The target was an alkyl hydroperoxide reductase from Bacteroidota, or possibly one domain of it: MKHYLVIVLGFLFCSGFSQQIPVLKFHQVEQRWKSNSDTVYLVNFWATWCKPCVEELPAFLQLEQELKNKPFKLILVSLDFPQHIKTRVIPFIEKHHIKSEVVVLDDDANQWINLINQDWDGSIPVTLVVKKKNQSFYNQLFEYDELIKIVKSKLE

The starting design was a 67-residue minibinder: MNMKHDELVQFVKDNRPKMIELDEGLYVFEAEVDGKRYTFWVAAEKRPDSEDPDDFKFVIGIEEIKN

The site included the target's Trp49, Pro52, Leu79 and Phe81, which faced the binder's β-sheet, with the charged Glu55 and Arg88 nearby. The binder's fourth strand formed backbone hydrogen bonds with target Ile124, and its first helix met target Asn110, Ile113 and Asp121. Every structure and every effect on binding described here came from computation, not from an experiment.

Each variant was built on the best design so far, called the parent. The first put asparagine in place of Met3, a loop residue that grazed target Asp121, and isoleucine in place of Trp41, which lay on the third strand against target Trp49, Lys51 and Pro52. Its predicted affinity was lower than the parent's. No reliable bound structure emerged, but isoleucine may have been too small to cover what the indole ring had.

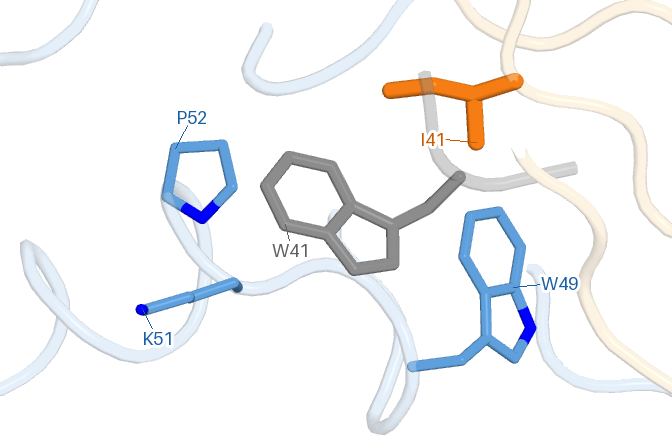
Isoleucine (orange) in place of the binder's Trp41 (gray), with target Trp49, Lys51 and Pro52 in blue. These views use one predicted model apiece and draw its polar contacts as dashes; some don't hold up in repeat predictions, and the text doesn't count them.

Next came three substitutions in the sheet: valine for Leu26, glycine for Ala44 and aspartate for Glu63. Leu26 had rested against target Trp49 and Arg88, Ala44 had brushed Phe81, and Glu63 had touched Pro52 close to Glu55. Under these changes, modelled affinity went down. The binder's placement was uncertain, though the shorter valine and more flexible glycine could both have loosened the fit.

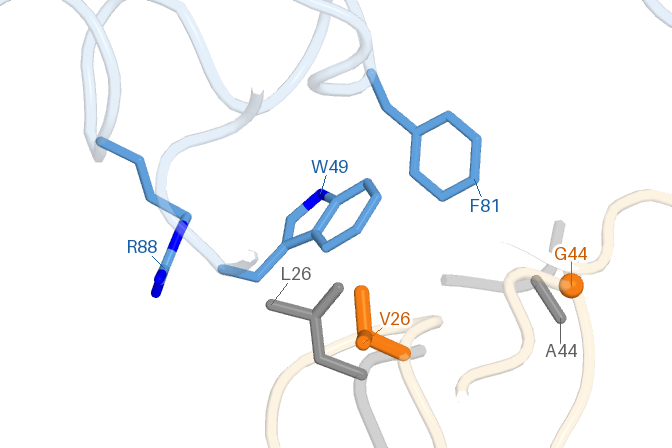
Valine for Leu26 and glycine for Ala44, beside target Trp49, Phe81 and Arg88.

Serine then replaced both Leu26 and Ala43, the latter a third-strand contact for target Trp49 and Phe81. Valine also replaced Ile60, whose backbone bonded to target Ile124. The computed binding call was a loss. The new contacts could not be trusted, but polar hydroxyls were plausibly poor substitutes for hydrocarbon against aromatic rings.

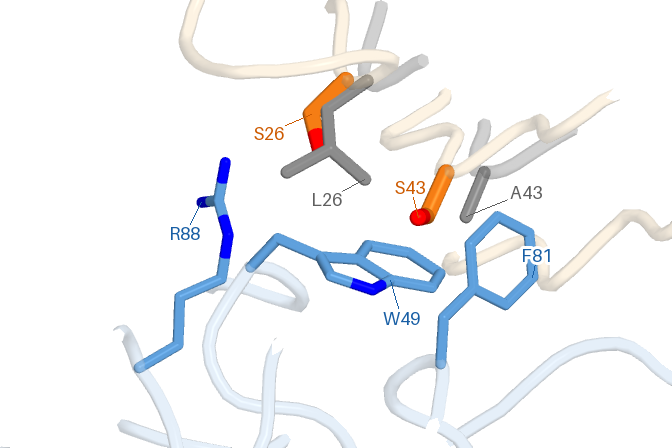
Serines in place of Leu26 and Ala43, with target Trp49, Phe81 and Arg88.

Near the binder's N-terminus, arginine replaced Lys4 and asparagine replaced His5. Lys4 had only skimmed target Asp121, whereas His5, on the first helix, had touched Ile113 and hydrogen-bonded to Asn110 and the Asp121 backbone. The pair left the design a weaker predicted binder, with no dependable geometry. Losing the histidine ring may have cost packing.

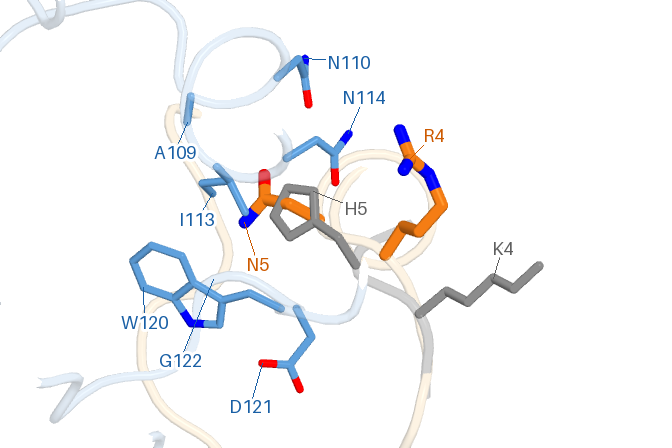
Asparagine for His5 and arginine for Lys4, near target Asn110, Ile113 and Asp121.

Another variant put leucine in place of Ala43, arginine in place of Glu63, and asparagine in place of Gly61, a fourth-strand residue in faint contact with target Trp49, Cys50 and Ile124. Its predicted affinity was below the parent's. The complex was poorly defined, but all three side chains had grown, so crowding was one possible cause.

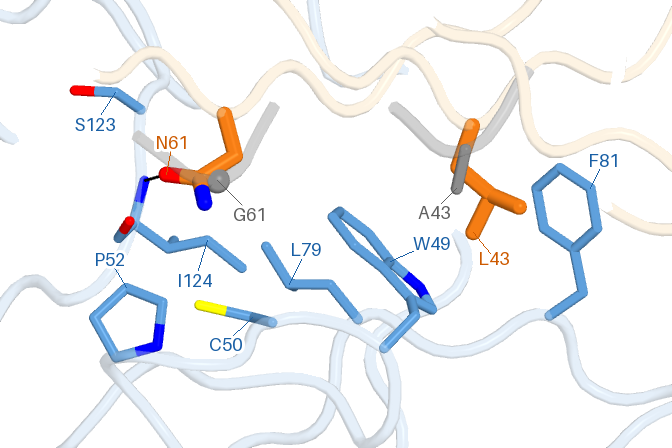
Leucine for Ala43 and asparagine for Gly61, among target Trp49, Cys50, Phe81 and Ile124.

Phenylalanine in place of His5 came with lysine for Glu21, which had no lasting target contact, and glycine for Ala43, beside target Trp49 and Phe81. Under this set, computed affinity dropped. Glycine removed a methyl group from the aromatic patch, but without a credible bound model no single substitution could be blamed.

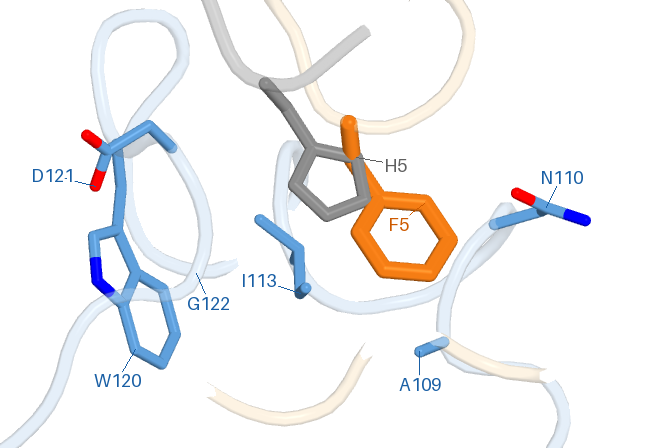
Phenylalanine in place of His5, with target Ala109, Asn110, Ile113 and Asp121.

Alanine then replaced His5, valine replaced Ala44, and aspartate replaced Ile62, which had leaned on target Ser123 and paired its backbone with Ile124. The predicted binding call was a loss. The binder found no clear position, perhaps because the helix lost a ring while the pairing strand gained a charge that is costly to bury.

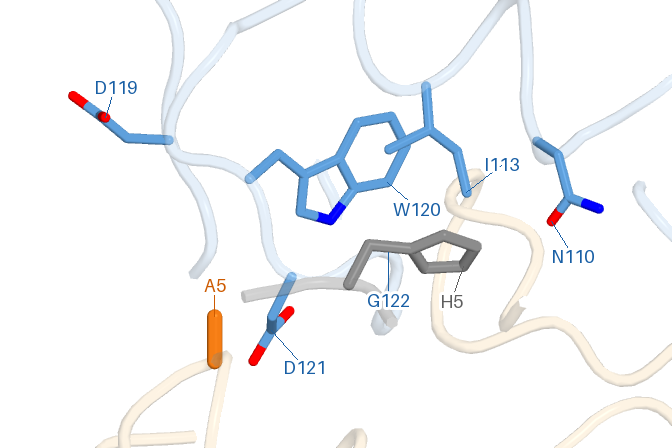
Alanine in place of His5, laid onto the parent's pose near target Asn110, Ile113 and Asp121.

The next substitutions were all hydrophobic: phenylalanine for Leu8, which sat on the first helix against target Asp121; methionine for Phe58, which just reached Ala109 from the fourth strand; and leucine for Ile60. They left the design a weaker binder in the model. The structure was too uncertain to show why.

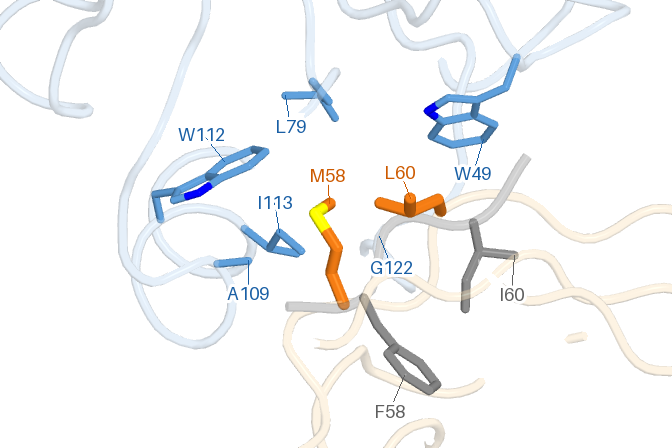
Methionine for Phe58 and leucine for Ile60, with target Trp49, Leu79, Ala109 and Ile113.

Tyrosine for Met3 and lysine for Leu8 changed the surroundings of target Asp121, while asparagine for Leu26 changed a contact with target Trp49 and Arg88. Predicted affinity was lower than the parent's. No convincing arrangement emerged, though asparagine, like valine and serine before it, offered less nonpolar surface than leucine at position 26, which may have mattered.

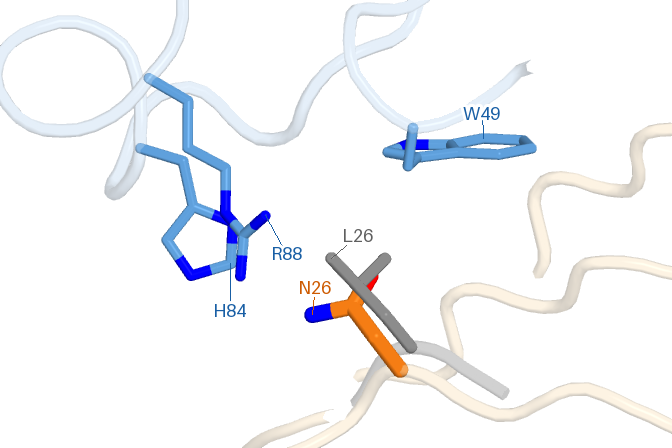
Asparagine in place of Leu26, beside target Trp49, His84 and Arg88.

On the fourth strand, tyrosine replaced Phe56, which had no regular contact with the target, and glutamine replaced Glu63, which lay against target Pro52 near the similarly charged Glu55. Under this pair, predicted affinity went up sharply, and the variant became the parent. Gln63 kept the Pro52 contact and hydrogen-bonded to Glu55, while Tyr56 stayed uninvolved. A neutral amide of nearly the same shape probably relieved repulsion without disturbing packing, although neither substitution was tested alone.

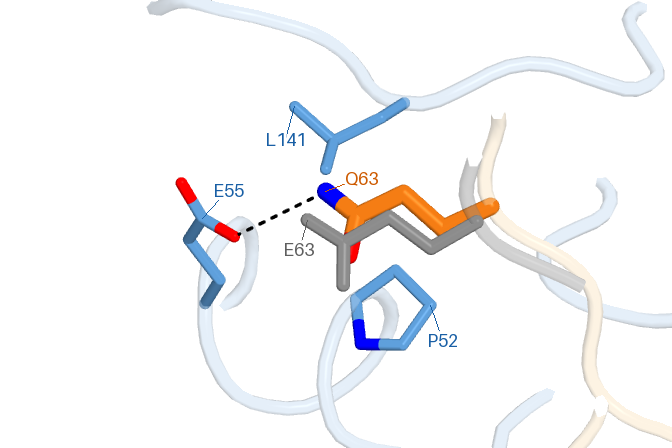
Glutamine in place of Glu63, with target Pro52, Glu55 and Leu141.

With Tyr56 and Gln63 carried forward, lysine replaced Leu26, valine replaced Ile60, and aspartate replaced Glu45, a third-strand residue that touched target Phe81 and hydrogen-bonded to Gln83. The computed binding call was a large loss. The binder could not be placed reliably. Lysine may have been repelled by target Arg88, and aspartate may have lacked glutamate's reach.

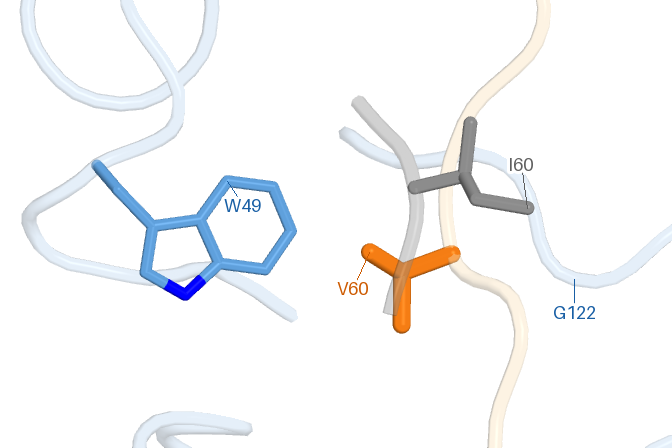
Valine in place of Ile60, near target Trp49 and Gly122.

Alanine in place of Glu45 was then paired with isoleucine in place of Val59, which nestled against target Trp49, Leu79 and Phe81 from the fourth strand. This left the design a much weaker predicted binder. Ala45 lost the Gln83 hydrogen bond and hardly reached Phe81, while Ile59 kept only Trp49 and Leu79. The binder's Lys57 also let go of Phe81, suggesting that uncovering this ring was costly.

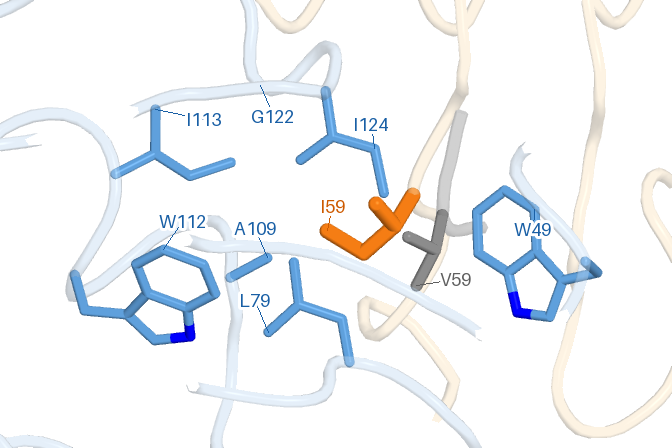
Isoleucine in place of Val59, among target Trp49, Leu79 and Ile124.

Tryptophan next replaced both His5, which in this parent touched target Ile113 and Asp121, and Gln63, the partner of target Pro52 and Glu55. Modelled affinity was far lower than the parent's. Trp5 spread onto target Ala109, Asn110 and Gly122, hydrogen-bonding to Asn110 instead of the Asp121 backbone. Trp63 met Cys50 and Pro52 but made no bond to Glu55, and the binder's Leu26 slipped off Arg88. The bulky rings may have gained local contacts at the expense of the overall fit.

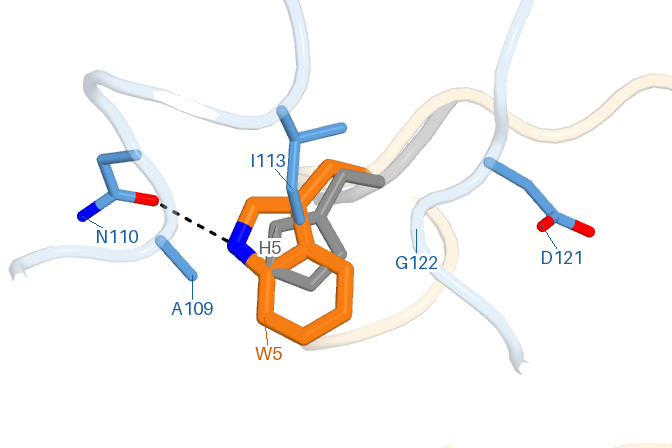
Tryptophan in place of His5, with target Ala109, Asn110, Ile113, Asp121 and Gly122.

Phenylalanine for His5 and methionine for Phe58 both returned, now with isoleucine for Leu26, the neighbor of target Trp49 and Arg88. Phe58 had no persistent target contact in this parent. Under the three substitutions, predicted affinity went up, and all passed into a new parent. Phe5 lay against target Ala109, Asn110, Ile113 and Asp121, Ile26 kept leucine's contacts, and Met58 stayed off the interface. Better nonpolar packing may have outweighed the lost hydrogen bonds from His5 and Gln63, though the credit could not be divided. Phe5 and Met58 had each appeared in a losing variant, so a combination's result was no verdict on its parts.

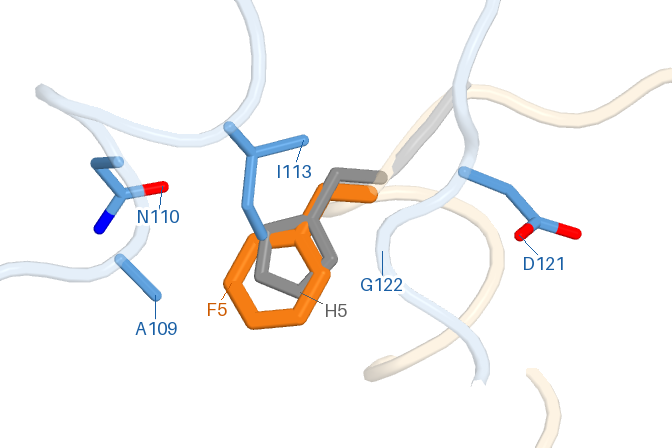
Phenylalanine in place of His5, beside target Ala109, Asn110, Ile113 and Asp121.

Histidine then replaced Met3, which lightly brushed target Asp119 and Asp121, and threonine replaced Ile60, the backbone partner of target Ile124. The predicted binding call was a large loss. His3 made no lasting contact, while Thr60 kept the backbone bond. Binder residues Lys4, Leu8 and Lys57 lost their contacts with Gln118, Asp121 and Phe81, respectively, although Phe5 gained target Gly122, Val59 gained Ile124, and Gln63 regained its bond to Glu55. Since valine and leucine at position 60 had also accompanied losses, isoleucine's exact shape may have helped to seat the binder.

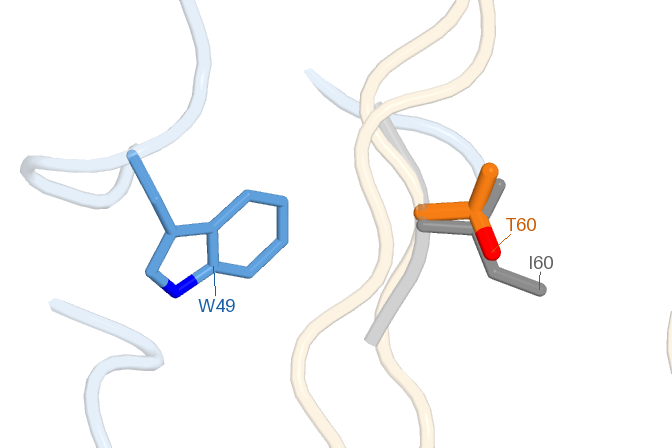
Threonine in place of Ile60, with target Trp49.

On the same parent, lysine replaced Asp6, a first-helix residue with no stable target contact, and histidine replaced Trp41, which spanned target Trp49, Lys51 and Pro52. Computed affinity was far lower. Lys6 only grazed target Asn110, and His41 kept Trp49 and Lys51 but lost Pro52. As with isoleucine earlier, a smaller side chain probably covered this surface less well.

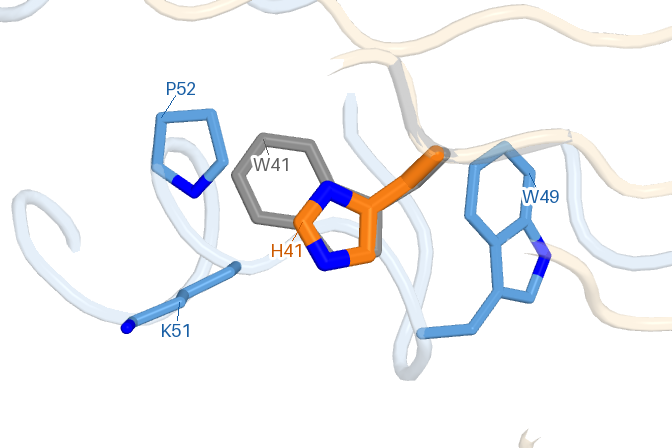
Histidine in place of Trp41, beside target Trp49, Lys51 and Pro52.

The best design overall carried Phe5, Ile26, Tyr56, Met58 and Gln63. It had a confidently modelled interface and was predicted to bind far better than the start: MNMKFDELVQFVKDNRPKMIELDEGIYVFEAEVDGKRYTFWVAAEKRPDSEDPDDYKMVIGIQEIKN

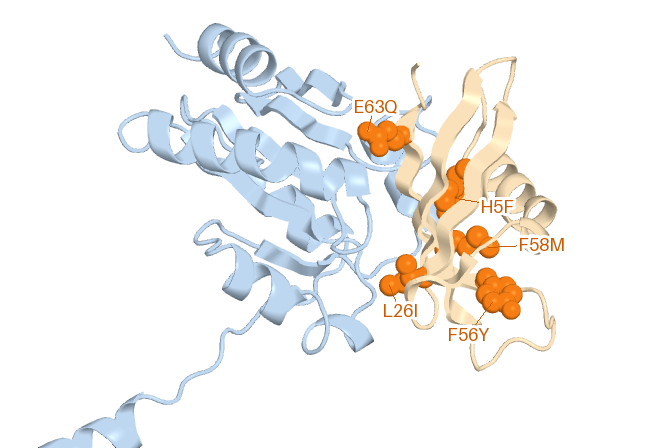
The final complex, with the target in pale blue, the binder in pale orange, and side chains that differ from the start as orange spheres.

The predictions favored a binder that covered the target's Trp49 and Phe81 with closely fitted side chains: a large aromatic at binder position 41, leucine or isoleucine at 26, a small alanine at 43 and valine at 59. Around them, the binder's long Glu45 and Lys57 lay against Phe81 while reaching Gln83 and Asp106, and its Asp23 formed a salt bridge with Arg88. Isoleucines at 60 and 62 supplied the backbone pairing with target Ile124. On the helix, the favored design set phenylalanine at 5 against target Ile113 and leucine at 8 against Asp121, and at 63 it offered a neutral amide near target Glu55.

The predictions disfavored variants with an acid or a bulky residue at 63, smaller side chains at 41 or 45, polar residues at 26, or replacements for Ala43 or Ile60. Because every variant combined substitutions, each of these preferences remained an inference.